The target is a stress-response A/B barrel domain-containing protein from Morchella, or possibly one domain of it.

Target sequence: MTITHIVMLKYPEGTSEATIKQTLDDAIALKSTCLHPKTGKPYMLSVKAGRDNSPEGIQNGFTHLFVMEFENAEDRDYYVAKDPVHQVYVKMLGALPIGAVMVMDFEGGCY

Starting minibinder sequence: GLARAIIRAIRSTANRPLRALFLIVLKVKKEHPGDTELVNKVRQKVVKIANKVERTAKRLIRIVRELLGEEDDEDQ

Computed backbone of the complex, before any changes:
Amino acid sequence: MTITHIVMLKYPEGTSEATIKQTLDDAIALKSTCLHPKTGKPYMLSVKAGRDNSPEGIQNGFTHLFVMEFENAEDRDYYVAKDPVHQVYVKMLGALPIGAVMVMDFEGGCY
Amino acid sequence: GLARAIIRAIRSTANRPLRALFLIVLKVKKEHPGDTELVNKVRQKVVKIANKVERTAKRLIRIVRELLGEEDDEDQ
């Protein structure tokens, strides 16, 4: 069962558009550089990133997000806990003035 | 306040080498895609260096807070 991994970002007003674009482009690049420890090949099935455009007005201040898919929980667990490129990416995010980060994961059909 | 501004500068300064490390991995993977041993070796070394960058920044932030007080930040 695939795992969907969602990262929501709250960039403060006035944050450089170039900085935001860079962080989202870097998240997209994780697909090609996060490699399985046994096969040496990419294991992230997909990544999408973008600016919120929901018209409902209930984003609670979150401005941008990226969404990743993994084949199974083992791959997602390796990504969040062990993957060295992910670890560098998290440190890069931690060095930016991001107001909040929210992370939620789900497996389709599990309620 | 002064403490918060200095802490922000420390973090911004740390971001540059962190991103350079990230880009090194991207470049090695792009230029040597079939050399799994090289790519993994670079990935492991990059994270070790990134940990050192982060640790140094955290030490500097701790020193700033000790010298200028956490409550003397812009929250006061």

All structures and binding outcomes here are computed from models of the complex, and none is measured.

Trial 1 changes binder Ile6 to Leu, and our model suggests that this leaves recognition of the target about the same. Neither of these similar hydrophobic side chains makes steady contact with the target from this spot in the first helix. The starting design remains the parent sequence, the best so far and the basis for the next trial.

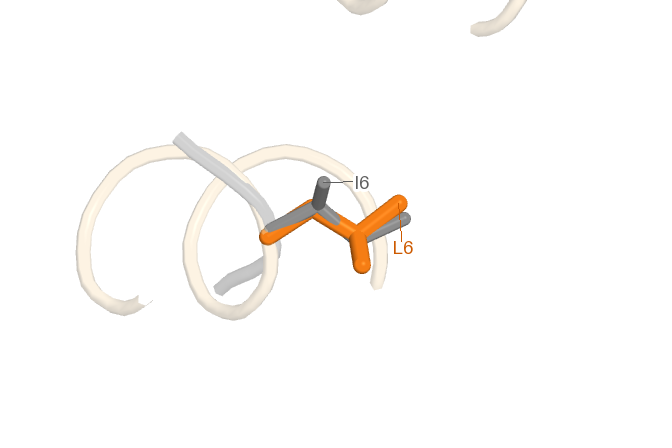
Ile6 to Leu, with the old side chain in gray and the new in orange; target residues, blue in the close-ups, are too distant to appear here. These views use one predicted model apiece and draw its polar contacts as dashes; only those that persist from model to model count as bonds in the text.

Trial 2 combines Pro17 to Arg, Lys27 to Ala and Val47 to Ile, and owing to these substitutions the complex is predicted to strengthen. In the second helix, Val47 rests against target Pro84 and Gln87, and the longer Ile also reaches target Val88. Binder Asn15 gains contact with target Leu96, while binder Arg11 loses its packing against target Ala95. Positions 17 and 27 make no steady target contact, though removing a proline may stabilize the first helix. Better hydrophobic packing and a steadier helix are both plausible causes, and the trial cannot separate them. All three substitutions enter the parent sequence.

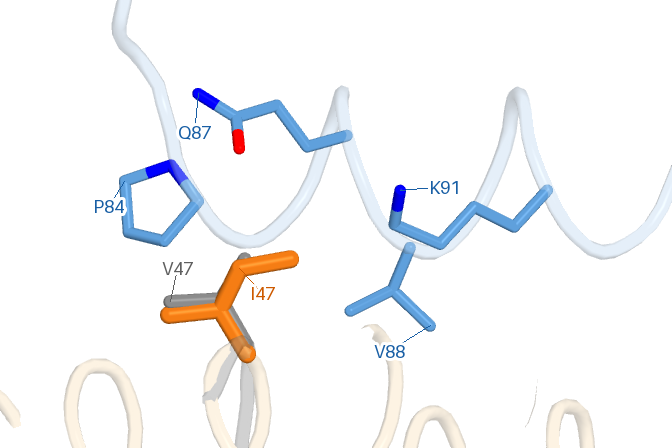
Val47 to Ile, beside target Pro84, Gln87, Val88 and Lys91.

In trial 3, the variant with Phe22 to Met, Lys29 to Leu and Asp75 to His has predicted recognition about equal to that of the parent sequence. Binder Phe22 lies in a largely hydrophobic patch between two target helices. Met retains target Leu30, Val88, Tyr89 and Met92 but gives up Asp26 and Val85. Leu29 leans on target Thr33 as Lys did, and loop position 75 has no steady contact. New packing by binder Val25 and Arg11 may offset the losses. The parent sequence is unchanged.

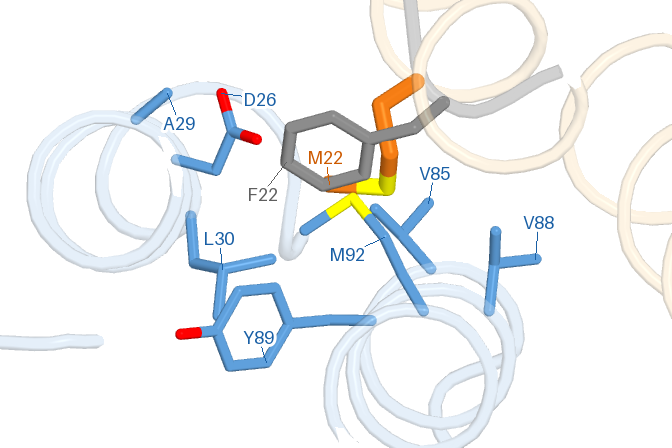
Phe22 to Met, among target Asp26, Ala29, Leu30, Val85, Val88, Tyr89 and Met92.

Trial 4 changes Glu54 to Gly, which our model suggests severely hinders recognition. Binder Glu54, in the second helix, packs against target Lys91 and forms a salt bridge with it. With Gly, the binder cannot be placed on the target with confidence. Glycine both removes the charge partner and tends to destabilize helices, so either effect could be responsible. Glu54 stays.

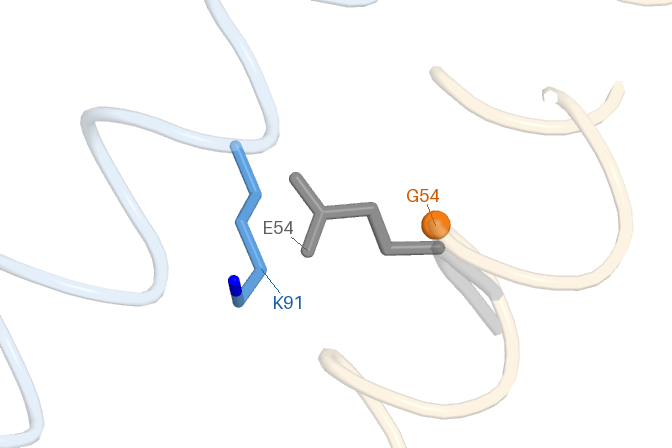
Glu54 to Gly, next to target Lys91.

Trial 5 changes Val46 to Trp, and as a result the modeled complex weakens sharply. Binder Val46, also in the second helix, only grazes target Val88, and the Trp variant has no reliable bound position. A light contact need not mean spare room: a larger side chain may crowd the target or the binder's own helices. Val46 is kept.

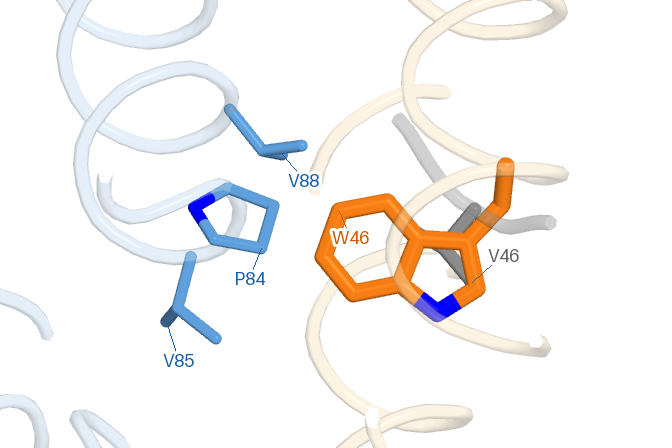
Val46 to Trp, near target Pro84, Val85 and Val88.

In trial 6, the Arg43 to Lys variant is predicted to recognize the target far less well than the parent sequence. From the second helix, Arg43 hydrogen-bonds to the backbone of target Leu35 and forms a salt bridge with target Asp83, both loop residues, while packing against Leu35, Pro84 and Val85. Lys keeps the Pro84 and Val85 contacts and bonds to the backbone of target Thr33, but loses Leu35 and Asp83. Binder Lys29 also leaves Thr33. Positive charge alone evidently does not reproduce what the longer, forked arginine does here. The substitution is dropped.

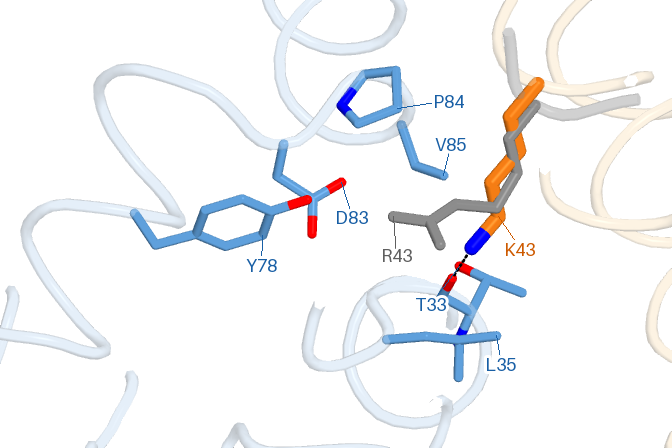
Arg43 to Lys, with target Thr33, Leu35, Tyr78, Asp83, Pro84 and Val85.

Trial 7 changes Arg19 to Tyr, and our model suggests that this greatly impairs recognition. Binder Arg19, in the first helix, hydrogen-bonds to target Gln22, pairs with the negative charge of target Asp26 and lies against target Met92. The Tyr variant yields no trustworthy complex. A rigid, neutral ring cannot form that salt bridge and probably fits poorly where a flexible chain lay. Arg19 remains.

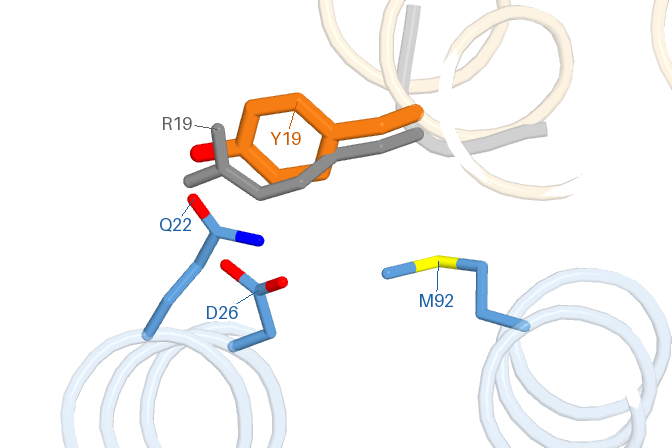
Arg19 to Tyr, laid onto the earlier design's pose beside target Gln22, Asp26 and Met92.

Trial 8 combines Arg43 to Lys, Ile47 to Val and Leu67 to Ile, and with these substitutions the complex is predicted to weaken. Lys43 again misses target Leu35 and Asp83. Val47 holds only target Pro84, giving up Gln87 and Val88, and position 67 in the second helix has no steady target contact. The decline is clear but smaller than with Lys43 alone, which the contacts do not explain. Nothing is carried forward.

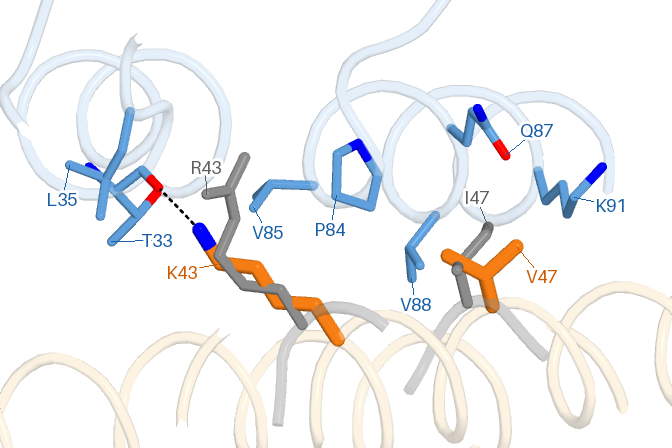
Arg43 to Lys and Ile47 to Val, with target Thr33, Leu35, Pro84, Val85, Gln87, Val88 and Lys91.

In trial 9, the variant with Arg11 to Lys, Arg43 to Gln and Ile47 to Leu shows roughly the same predicted recognition as the parent sequence. Position 11 merely brushes target Ala95 with either side chain. Gln43 retains only target Pro84, and Leu47 keeps target Pro84 and Gln87 but not Val88. Binder Phe22 and Leu26 also lose some packing. A new hydrogen bond from binder Lys29 to the backbone of target Thr33 may compensate in part, but the contacts do not account for so neutral a result. Arg43 is therefore replaceable in at least one combination. The parent sequence stands.

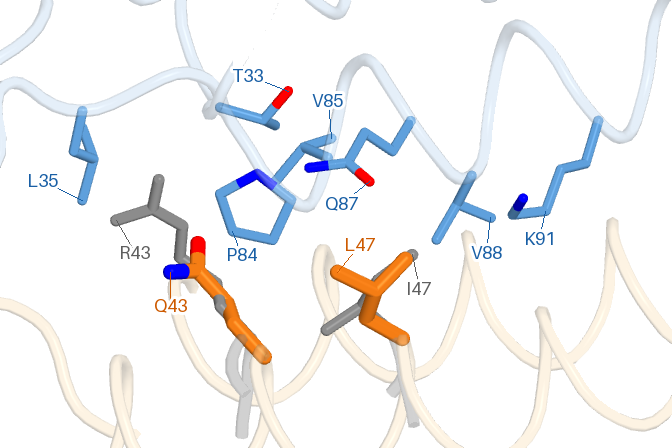
Arg43 to Gln and Ile47 to Leu, with target Thr33, Leu35, Pro84, Val85, Gln87, Val88 and Lys91.

Trial 10 brings together Val25 to Ala, Leu26 to Tyr and Ile47 to His, which our model suggests strongly hinder recognition. In the first helix, Val25 lightly touches target Thr33 and Val85, and Leu26 sits against target Ala29 and Thr33. The variant has no dependable placement. Shrinking one aliphatic side chain, enlarging its neighbor and putting a polar ring at position 47 could each spoil the fit, so no single one can be blamed. All are discarded.

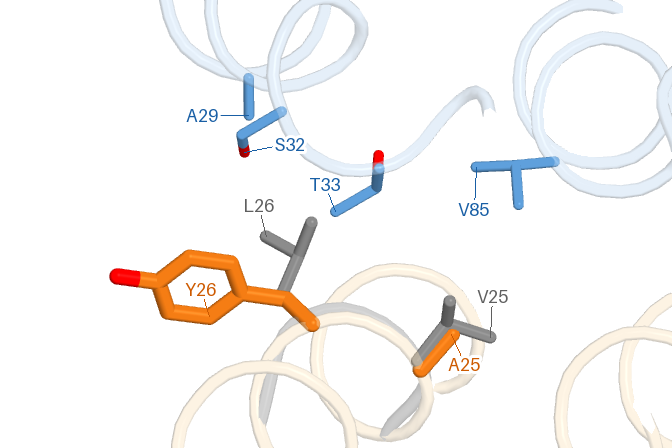
Leu26 to Tyr and Val25 to Ala, laid onto the earlier design's pose near target Ala29, Ser32, Thr33 and Val85.

Trial 11 combines Arg19 to Tyr, Val46 to Ile and Gln76 to Ile, and owing to this set the predicted complex becomes much weaker. No bound arrangement is modeled with confidence. Tyr19, which cannot pair its charge with target Asp26 as Arg does, produces this result alone in trial 7. That leaves little to learn about Ile46, beside target Val88, or about the binder's terminal residue, which has no steady contact in the parent sequence. None is adopted.

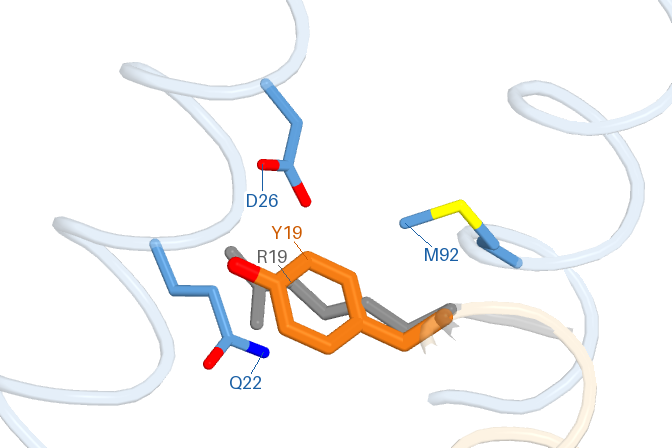
Arg19 to Tyr, overlaid on the earlier design's pose with target Gln22, Asp26 and Met92.

In trial 12, the variant with Leu18 to Met, Arg19 to Met and Asn51 to Gln has far poorer predicted recognition than the parent sequence. Binder Leu18 in the first helix packs against target Lys91 and Met92, and Asn51 in the second hydrogen-bonds to that same lysine. The variant's position on the target is uncertain. Met19 is flexible but cannot supply arginine's polar bonds, a likely cost, although the two changes around Lys91 may contribute. The parent sequence is retained.

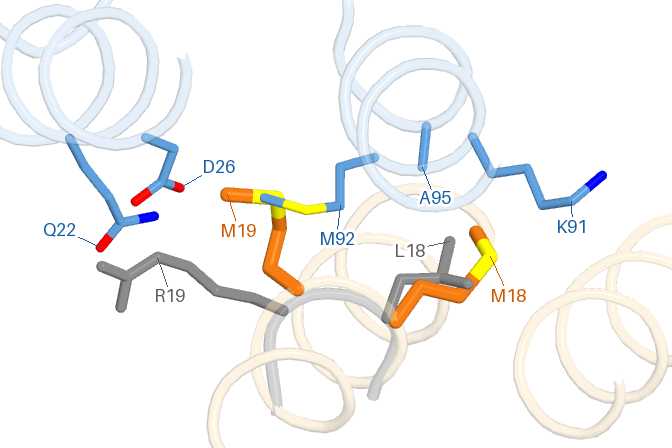
Arg19 to Met and Leu18 to Met, laid onto the earlier design's pose by target Gln22, Asp26, Lys91, Met92 and Ala95.

Trial 13 changes Leu18 to Pro, Arg19 to Tyr and Ala50 to Gln, and our model suggests a large loss of recognition. Again no credible complex emerges, and Tyr19 could explain that by itself. Proline may additionally kink the first helix, while Gln adds polar bulk where Ala50, in the second, just reaches target Val88 and Lys91. These substitutions are set aside.

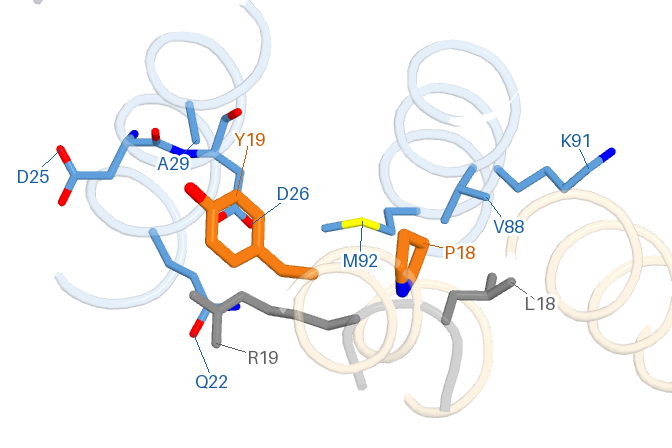
Arg19 to Tyr and Leu18 to Pro, laid onto the earlier design's pose near target Gln22, Asp26, Lys91 and Met92.

Trial 14 changes Ala57 to Ser, and owing to this substitution the complex is predicted to strengthen. Neither side chain makes steady target contact from this position in the second helix. Elsewhere, binder Val25 settles against target Thr33 and binder Phe22 loses target Val88. The contacts offer no clear explanation, though a small shift in how the helices sit is possible. Ser57 joins the parent sequence.

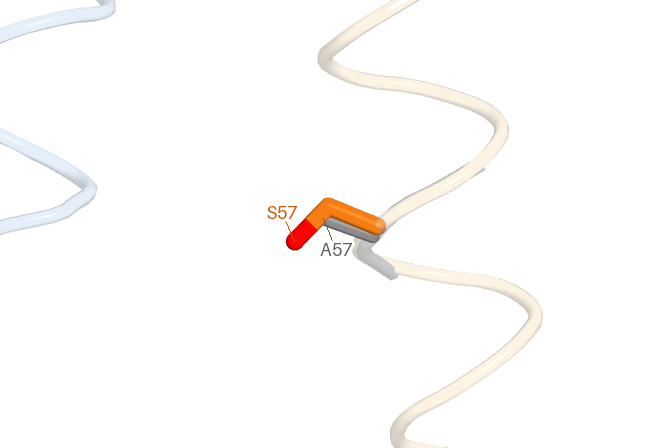
Ala57 to Ser, with no target residue close enough to be drawn.

In trial 15, the Lys48 to Glu variant has poorer predicted recognition than the parent sequence. This reverses a charge in the second helix at a position with no steady target contact before or after. Neighboring binder Ile47 actually gains packing against target Lys91, so the contacts leave the decline unexplained. The parent sequence keeps Lys48.

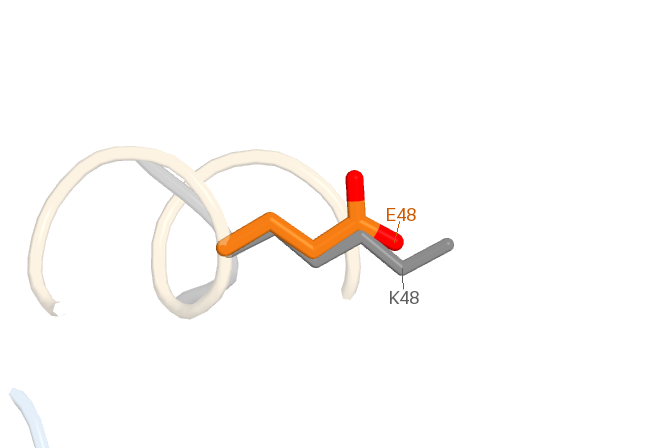
Lys48 to Glu, with no target residue near enough to show.

Trial 16 changes Val46 to Ile, which our model suggests hinders recognition severely. Ile grazes target Val88 just as Val does, but the surroundings rearrange. Binder Arg19 loses its hydrogen bond to target Gln22, binder Phe22 leaves target Tyr89, and binder Ile47 leaves target Val88. New contacts from binder Thr36 to target Gly40 and from binder Arg43 to target Tyr78 apparently do not compensate. Together with the Trp result, this suggests that position 46 lacks room for even one more carbon. Val46 stays.

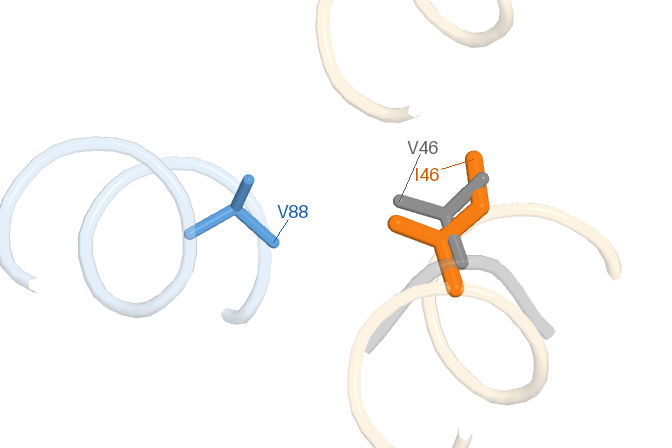
Val46 to Ile, beside target Val88.

Trial 17 combines Ile24 to Leu, Lys48 to Glu and Ile61 to Thr, and as a result the modeled complex strengthens. Position 24 in the first helix and positions 48 and 61 in the second make no steady target contact, and the interface contacts do not explain the gain. Since Glu48 alone is unfavorable, the benefit presumably comes from the other substitutions or from the combination, perhaps through the binder's internal packing. All three enter the parent sequence.

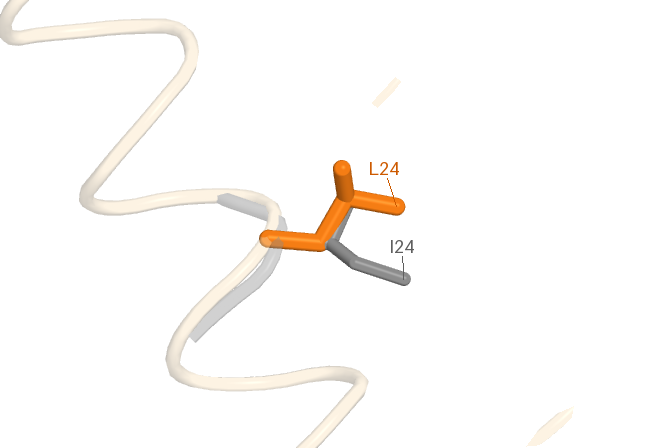
Ile24 to Leu, with no target residue close enough to be drawn.

In trial 18, the variant with Leu18 to Val, Arg43 to Ile and Ala50 to Met is predicted to recognize the target much less well than the parent sequence. Val18 keeps target Met92 but trades Lys91 for Ala95. Ile43 holds only target Pro84, losing the Asp83 salt bridge and the backbone bonds to Thr33 and Leu35. Met50 packs against target Val88 and Lys91, and binder Phe22 and Val25 also gain Val88. However, binder Asn15 and Arg19 lose their hydrogen bonds to target Met92 and Gln22. Added hydrophobic contact seems not to repay such widespread polar losses, though no substitution is isolated. The variant is rejected.

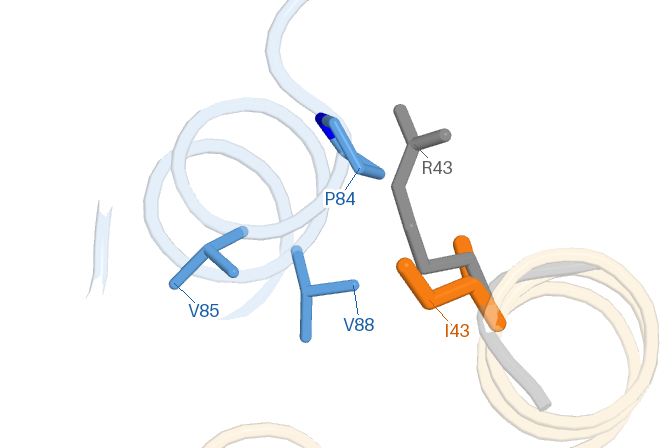
Arg43 to Ile, with the old binder laid onto the new pose beside target Pro84, Val85 and Val88.

The best design overall is that of trial 17, whose predicted binding is far better than that of the starting design and whose interface is modeled with confidence. It carries Pro17 to Arg, Ile24 to Leu, Lys27 to Ala, Val47 to Ile, Lys48 to Glu, Ala57 to Ser and Ile61 to Thr.

Final sequence: GLARAIIRAIRSTANRRLRALFLLVLAVKKEHPGDTELVNKVRQKVIEIANKVERTSKRLTRIVRELLGEEDDEDQ

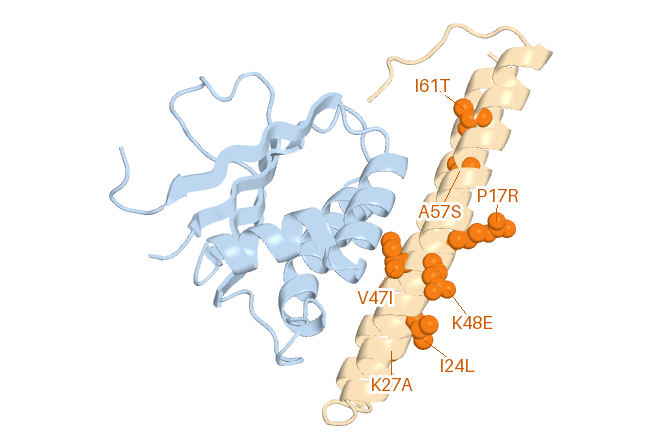
The whole final complex, with the target in pale blue, the binder in pale orange and side chains that differ from the start as orange spheres.

Against this target, the predictions favor two helices that present a hydrophobic center bordered by polar partners. Binder position 22 suits a large hydrophobic residue against target Leu30, Tyr89 and Met92, with Phe retained and Met tolerated in one combination. Binder Leu18, Val25, Leu26 and Ile47 supply the surrounding aliphatic packing. At the edges, the models favor Arg19 for target Gln22 and Asp26, and Glu54 for target Lys91, and they retain the hydrogen bonds of binder Asn15 and Asn51. Arg43 is the best-supported choice for the target loops at Leu35 and Asp83, although Gln is tolerated in one combination.

The predictions disfavor enlarging binder Val46, putting Gly at position 54, treating Lys as equivalent to Arg43, and replacing Arg19 with Tyr or, less certainly, Met. Of the retained substitutions, only Ile47 steadily touches the target, so the modeled gains favor preserving the existing contacts while varying the binder positions that support them.